Reshaping an antibody interface against a type III secretion chaperone

The starting design is an antibody Fv that sits against a type III secretion system chaperone from Gammaproteobacteria. Its CDR-H3 loop lies across a hydrophobic patch bordered by acidic loops, with further contacts from CDR-H1, CDR-H2 and the VL framework. All structures here are modeled, and the effects on binding are estimates that no experiment has tested.

Target: MLNIIYRLYDALGLEIDGDEPALVIDNELTVYFKESDDCLEMCCPVGPLPTDVSRLYKALQLNYCGPVVLATDAENTVLLALLRFADSCLASELESGLQQLIATTRHLRKTIIES

Starting design: VH: EVQLVESGGGLVQPGGSLRLSCAASGFDLKYRTINWVRQAPGKGLEWVGEILRPGKGFTTHYAESVKGRFTISRDDSKNSLYLQMNSLKTEDTAVYYCARIRHYLKEIGQFYVYFDPWGQGTTVTVSS VL: DIVMTQTPLSLSVTPGQPASISCKSSQSLVDSNGSTYLNWVLQKPGQSPQRLIYEVSVLASGVPDRFSGSGSGTDFTLKISRVEAEDVGVYYCMQLLGLITFGQGTKLEIK

Modelled complex:
């Protein structure tokens, strides 16, 4: 478990419980944390992957200018919102990124999933 | 399967001492903020005190009515917390509950907060 | 300490009829981030307290939708749209902004 994730949870006023923490927001969204070589990833499932080209193009256009990356799972069933951080990032940067990820996910649910 | 179970209640004379236990099952108690709440016969709920989680330095707080007489402590090896009650008075007669406080994010900086679970209670009677 | 005042302290209701319980706090329960720390707890006869409503209006899991909570600042209300026999017990409001305090309780009985 990365020391930075523990510091993020402490700054948020939360306890980490378990080996792979998941953070639930407003009983609505779940944010997963994943470590790789020199990267920390936040991943928020947005909803079912749209099947129409128009909504898929919208998702790709959002990748063009935003720091939040839109992707799909390996089986192309779920639209995912992602942010990646260097392992040297500050807890404040993680908190700011988390806020951006939540806001982006909510926007996408309204504009891409529910439309 | 997540439970809190209080024990150690009984009859004690005024001025006496008693130690209550709060044992957890289904979760690790040593990293949690736990509260004690009591209920006198035929009366409402009264908060007694709390011990905060490790990230808050295990700080304790007490209701004014028990401050200086009651102490909350922990024993991590037994997954248990304790309420040491000294200089007991007849008005301390009550059922004593322990309860786990939960914090969930509503938004960053905003929390949903509630007690879950509550224990079953243990009865303390202070009488000559 | 924040004083919580409930009215009425006792309530007798014909099954199927509505019930309403008022709770007032001695100061605002809203923190600097906009969270309101007002919960409702139910204690059924012979049982431990159980959570009912948190954050003024959010129903705990398993609570029927005939229950609702409302209010803001210092004035809060719990409503039951149609009282059933299983709703009997004592209802407490509680605040978690400061050191935790409870209202006096409202005993709900069926006529």
């Amino acid at each position: 478990m990365l020391n930075i994730i523990y510091r993020l949870y402490d700054a948020l006023g939360l306890e980490i419980d378990g080996d792979e923490p998941a953070l639930v927001i407003d009983n609505e969204l779940t944010v997963y944390f994943k470590e790789s070589d020199d990267c920390l990833e936040m991943c928020c499932p947005v909803g079912p992957l749209p099947t129409d080209v128009s909504r898929l193009y919208k998702a790709l256009q959002l990748n063009y200018c935003g720091p939040v990356v839109l992707a799909t799972d390996a089986e192309n069933t779920v639209l995912l919102a992602l942010l990646r951080f260097a392992d040297s990032c500050l807890a404040s940067e993680l908190e700011s990124g988390l806020q951006q990820l939540i806001a982006t996910t909510r926007h996408l649910r309204k504009t891409i999933i529910e439309s | 399967e997540v439970q809190l179970v209080e024990s150690g209640g009984g009859l004690v004379q005024p001025g006496g001492s008693l130690r209550l236990s709060c044992a957890a099952s289904g979760f690790d108690l040593k990293y949690r903020t736990i509260n004690w709440v009591r209920q006198a016969p035929g009366k409402g709920l009264e908060w007694v005190g709390e011990i905060l989680r490790p990230g808050k330095g295990f700080t304790t707080h007490y209701a004014e009515s028990v401050k200086g007489r009651f102490t909350i402590s922990r024993d991590d090896s037994k997954n248990s917390l304790y309420l040491q009650m000294n200089s007991l008075k007849t008005e301390d007669t009550a059922v004593y509950y322990c309860a786990r406080i939960r914090h969930y994010l509503k938004e960053i900086g905003q929390f949903y907060v509630y007690f879950d679970p509550w224990g079953q209670g243990t009865t303390v009677t202070v009488s000559s | 300490d924040i004083v919580m005042t409930q009215t009425p302290l006792s309530l007798s209701v014909t099954p199927g009829q509505p019930a309403s319980i008022s709770c007032k706090s001695s100061q605002s329960l809203v923190d600097s981030n906009g969270s309101t720390y007002l919960n409702w707890v139910l204690q059924k006869p012979g049982q431990s307290p159980q959570r009912l409503i948190y954050e003024v209006s959010v129903l705990a899991s398993g609570v029927p939708d005939r229950f609702s909570g409302s209010g803001s600042g210092t004035d809060f209300t719990l409503k039951i749209s149609r009282v059933e026999a299983e709703d009997v017990g004592v209802y407490y409001c509680m605040q978690l902004l400061g050191l935790i305090t409870f209202g006096q309780g409202t005993k709900l009985e069926i006529k």

Numbering runs sequentially along each chain. Each variant is made from the current lead, initially the starting design, and compared with it.

The first variant changes VH leucine 105 to histidine, and predicted affinity falls sharply. The leucine nestles against target Leu14, Leu23 and Ile25, while its backbone hydrogen bonds to that of target Asp26. The variant has no reliable modeled pose, but a polar ring is probably a poor match for these greasy neighbors.

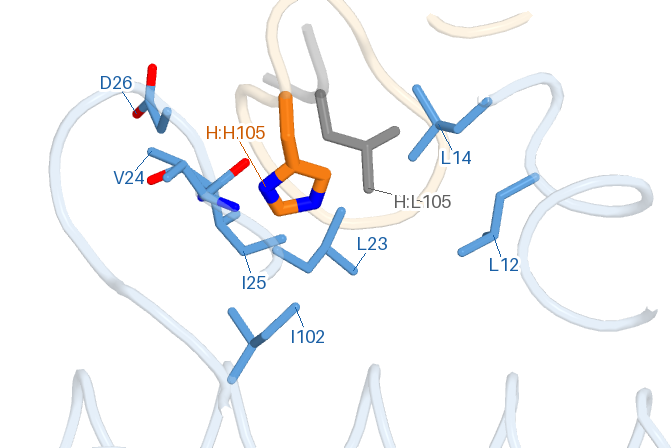
VH leucine 105 to histidine, overlaid on the lead's pose, with the old side chain gray, the new one orange and target residues including Leu14, Leu23 and Ile25 blue. Each close-up shows one of several predicted models, with close polar atoms joined by dashes; the discussion ignores those that don't recur across predictions.

Changing VH leucine 105 to phenylalanine and VH phenylalanine 111 to tyrosine is expected to give a much weaker binder. In the lead, VH Phe111 rests on target Leu12 and Leu14, adjoining the surface under VH Leu105. Both replacements add bulk and might crowd the patch, but the new pose is uncertain and this pair cannot separate their effects.

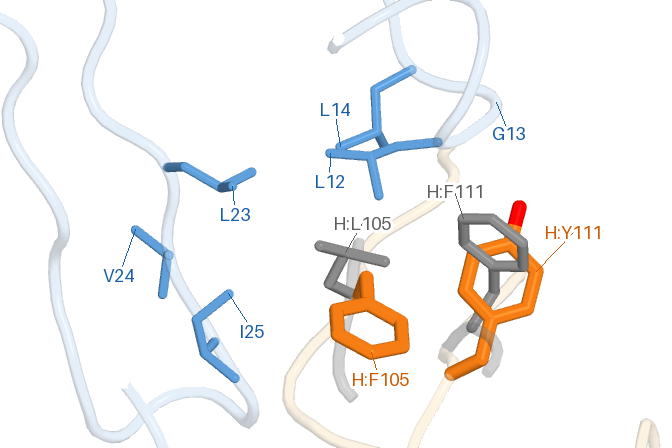
VH leucine 105 to phenylalanine and phenylalanine 111 to tyrosine, placed on the lead's pose near target Leu12, Leu14 and Ile25.

Next come VH arginine 32 to asparagine and VH isoleucine 108 to tyrosine, and predicted affinity drops steeply. The arginine forms salt bridges with target Glu15 and Asp17. The isoleucine fits against target Leu12 and the helical residues Glu95, Leu98, Gln99 and Ile102. Lost charge or an oversized ring could be responsible, and no dependable structure settles which.

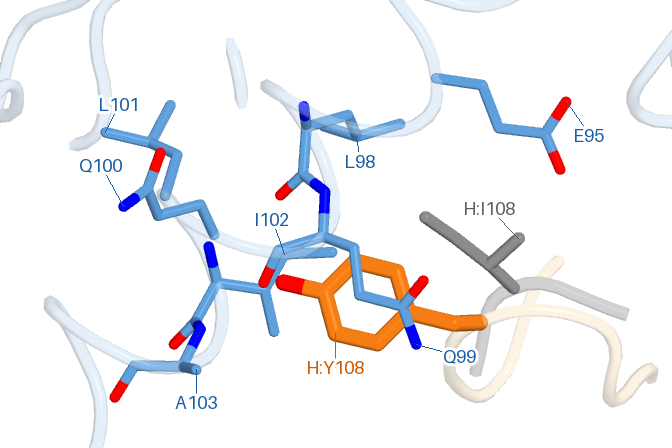
VH isoleucine 108 to tyrosine, overlaid on the lead's pose beside target Glu95, Leu98, Gln99 and Ile102.

With VH tyrosine 112 to phenylalanine, the design is expected to be a far weaker binder. The tyrosine lies against target Asp26 and hydrogen bonds to it. Phenylalanine keeps the ring and lacks only the hydroxyl, which suggests that this bond matters, although the variant cannot be placed with confidence.

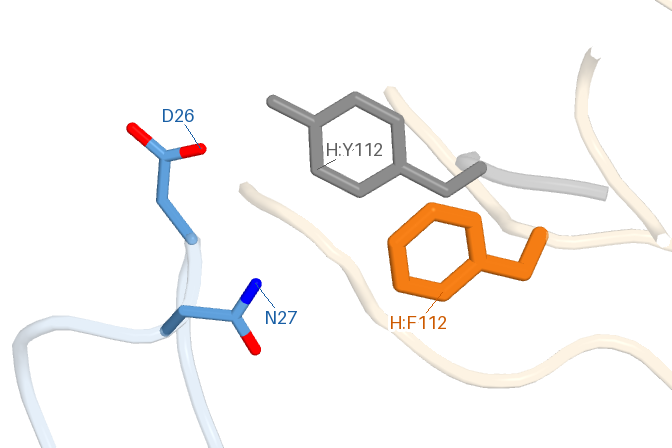
VH tyrosine 112 to phenylalanine beside target Asp26 and Asn27.

VH leucine 105 to aspartate brings a large fall in predicted affinity. The new contacts are unresolved, but the chemistry offers a likely reason: burying a carboxylate among target Leu14, Leu23 and Ile25 would strip away its water with little in return.

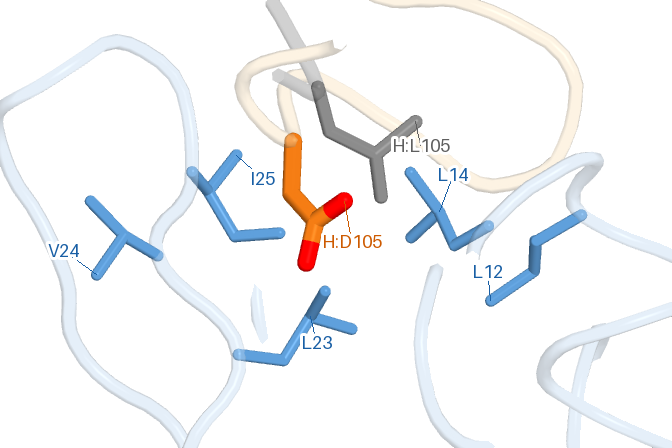
VH leucine 105 to aspartate, set on the lead's pose among target Leu14, Leu23 and Ile25.

In the framework, VL tyrosine 54 to histidine lowers predicted affinity. The tyrosine hydrogen bonds to target Asn27. Histidine can also form hydrogen bonds, but it is shorter and may not reach, a possibility that the uncertain pose leaves open.

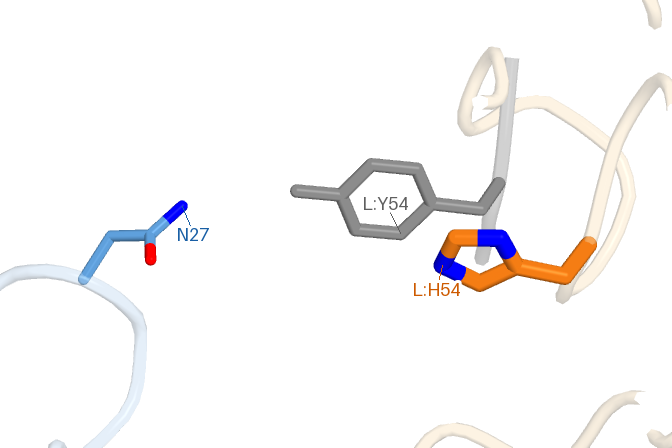
VL tyrosine 54 to histidine next to target Asn27.

A variant carrying only VH leucine 105 to phenylalanine is expected to bind much more weakly. It has no trustworthy pose, but it shows that this replacement is costly even without a change at VH position 111. Since phenylalanine is hydrophobic too, the surface formed by target Leu14, Leu23 and Ile25 seems to select for leucine's size and shape as well.

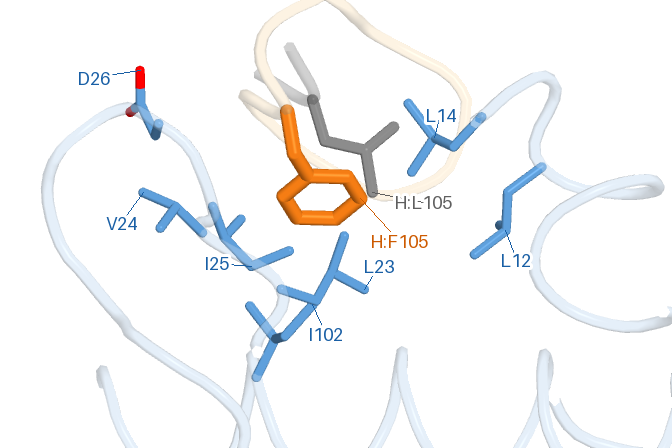
VH leucine 105 to phenylalanine, superimposed on the lead's pose near target Leu14, Leu23 and Ile25.

When VH glycine 55 to tyrosine is combined with VH glutamate 107 to aspartate, predicted affinity falls. The glycine only grazes target Asp10, while the glutamate forms a salt bridge with target Arg106 and sits near the like charge of target Asp26. A shorter acid might reach the arginine less well, or tyrosine might disturb CDR-H2. The modeled complex is too uncertain to tell.

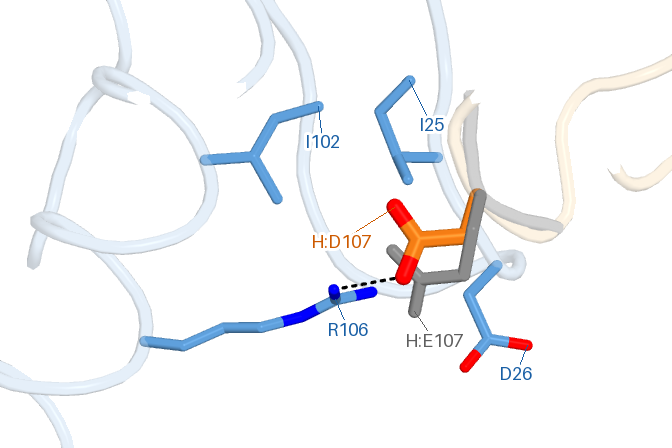
VH glutamate 107 to aspartate near target Asp26 and Arg106.

Pairing VH glutamate 107 to serine with VH phenylalanine 111 to tyrosine greatly reduces predicted affinity. Serine would ease repulsion from target Asp26 but give up the salt bridge to target Arg106, and tyrosine would bring a hydroxyl toward target Leu12 and Leu14. The pose is again unclear, and neither replacement can be blamed alone.

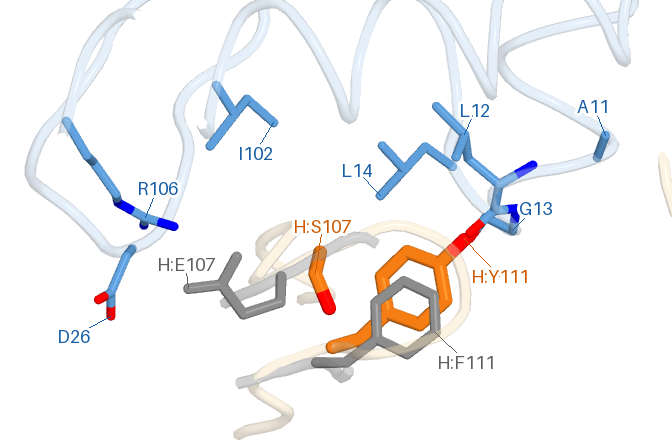
VH glutamate 107 to serine and phenylalanine 111 to tyrosine, overlaid on the lead's pose with target Leu12, Leu14, Asp26 and Arg106.

VH arginine 53 to tyrosine together with VH tyrosine 112 to asparagine is expected to make a far weaker binder. The arginine leans on target Gly13 and Glu15 and hydrogen bonds to the glycine's backbone. The new tyrosine may not reproduce that fit, and asparagine may fall short of target Asp26. Without a reliable pose, both remain guesses.

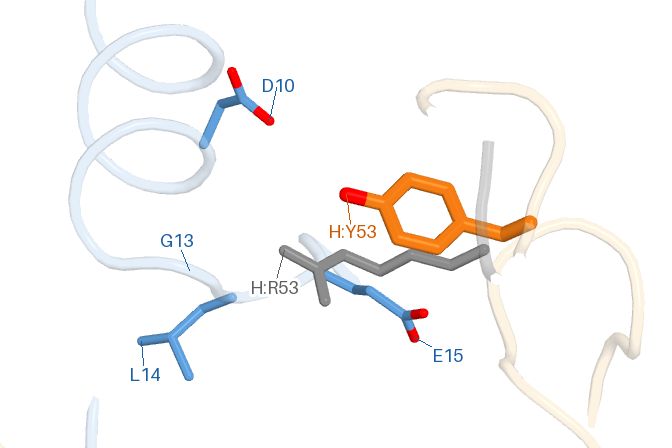
VH arginine 53 to tyrosine, placed on the lead's pose beside target Asp10, Gly13 and Glu15.

With VH phenylalanine 111 to histidine, predicted affinity rises. Where phenylalanine makes nonpolar contact with target Leu12 and Leu14, histidine hydrogen bonds to the backbone of target Leu12 and rests against Gly13. A compact polar ring appears to suit this edge of the patch, where a backbone partner is available. This variant becomes the current lead.

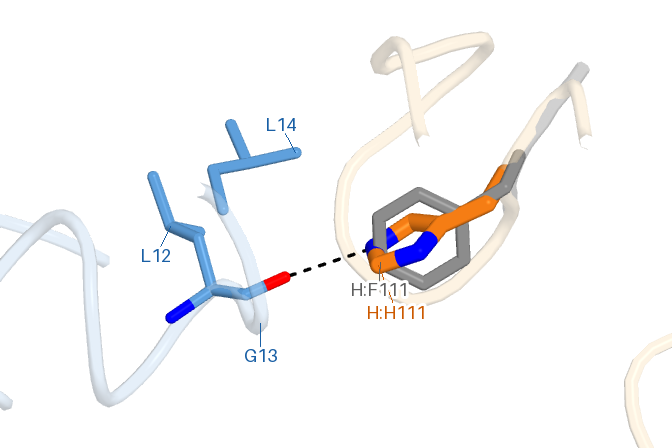
VH phenylalanine 111 to histidine beside target Leu12, Gly13 and Leu14.

Adding VH tyrosine 104 to glutamine is expected to yield a stronger binder. The tyrosine only brushes target Leu14, and the glutamine makes similarly faint contact with target Leu14 and Asn27, so the contacts do not explain the gain. The replacement is carried forward alongside VH His111.

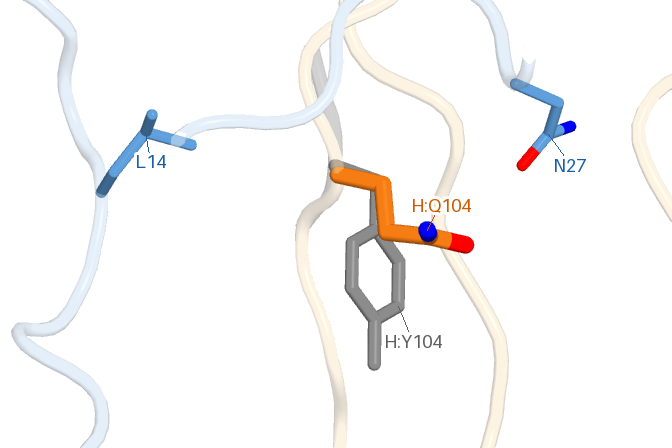
VH tyrosine 104 to glutamine near target Leu14 and Asn27.

On that background, VH arginine 102 to asparagine plus VL tyrosine 54 to leucine lowers predicted affinity. The arginine's salt bridge to target Asp17 gives way to a glancing contact with target Glu15, and leucine cannot keep the hydrogen bond to target Asn27. VH His103 gains hydrogen bonds to target Glu15, but VH Arg32 and Thr33 lose bonds to the same loop. The lost polar contacts plausibly outweigh the gains, though each replacement's share is unknown. Neither is kept.

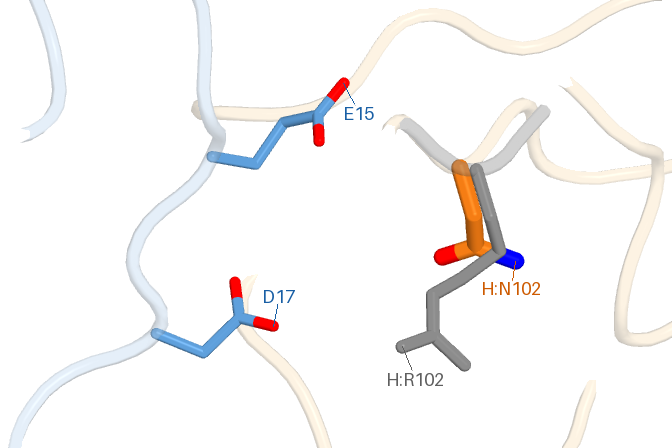
VH arginine 102 to asparagine beside target Glu15 and Asp17.

Combining VH arginine 32 to asparagine with VH proline 54 to glutamate raises predicted affinity. Asparagine gives up the salt bridges to target Glu15 and Asp17, yet still lies against Glu15 and hydrogen bonds to the backbone of target Ile16. Neither residue at VH position 54 touches the target consistently. Elsewhere, VH Tyr31 settles against target Ile16, VH Arg102 against target Asp17, and the VH His103 backbone bonds to target Glu15, while VH Thr33 loses its bond and VH His111 some packing. The benefit may come from this rearrangement, but it cannot be assigned to either replacement. Both are kept.

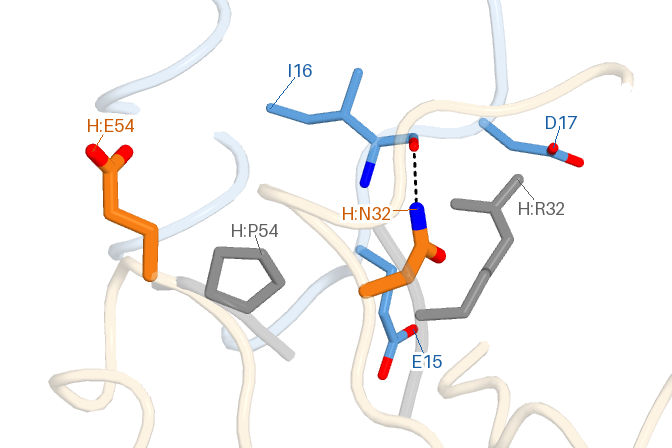
VH arginine 32 to asparagine and proline 54 to glutamate, with target Glu15, Ile16 and Asp17.

This variant is the best of the series. It carries VH Asn32, Glu54, Gln104 and His111 and is expected to be a much stronger binder than the starting design, with a confidently modeled interface.

Final design: VH: EVQLVESGGGLVQPGGSLRLSCAASGFDLKYNTINWVRQAPGKGLEWVGEILREGKGFTTHYAESVKGRFTISRDDSKNSLYLQMNSLKTEDTAVYYCARIRHQLKEIGQHYVYFDPWGQGTTVTVSS VL: DIVMTQTPLSLSVTPGQPASISCKSSQSLVDSNGSTYLNWVLQKPGQSPQRLIYEVSVLASGVPDRFSGSGSGTDFTLKISRVEAEDVGVYYCMQLLGLITFGQGTKLEIK

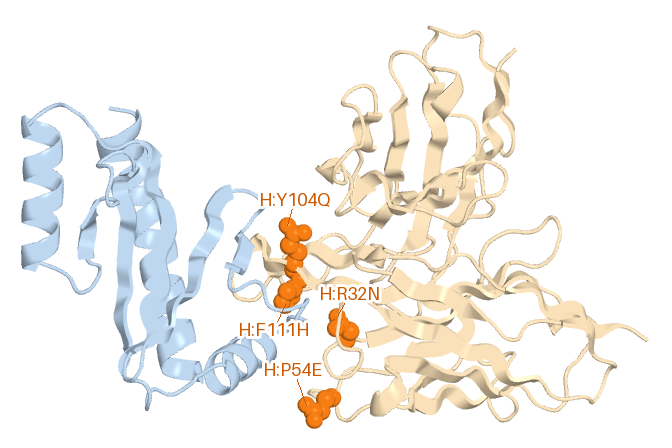
The final complex, with the target pale blue, the binder pale orange and side chains that differ from the start shown as orange spheres.

For this target, the predictions favor a closely fitted hydrophobic center surrounded by polar contacts. VH position 105 wants leucine against target Leu14, Leu23 and Ile25, with the branched VH Ile108 lying against the nearby helix. At the rim, they favor histidine at VH 111 for the target Leu12 backbone, tyrosine at VH 112 for target Asp26, and tyrosine at VL 54 for target Asn27. Glutamine is preferred to tyrosine at VH 104 and also bonds to target Asn27 in the final model.

Complementary charges complete that model: VH Arg53 meets target Asp10, VH Arg100 and Arg102 meet target Asp17, and VH Glu107 meets target Arg106. No variant isolates these residues or VH Ile108, so the case for keeping each is less direct, and the salt bridges of VH Arg32 appear dispensable when VH Asn32 and Glu54 arrive together. The clearest things to avoid, by these predictions, are a ring or an acid at VH 105, loss of the hydroxyl at VH 112, and the shorter histidine at VL 54.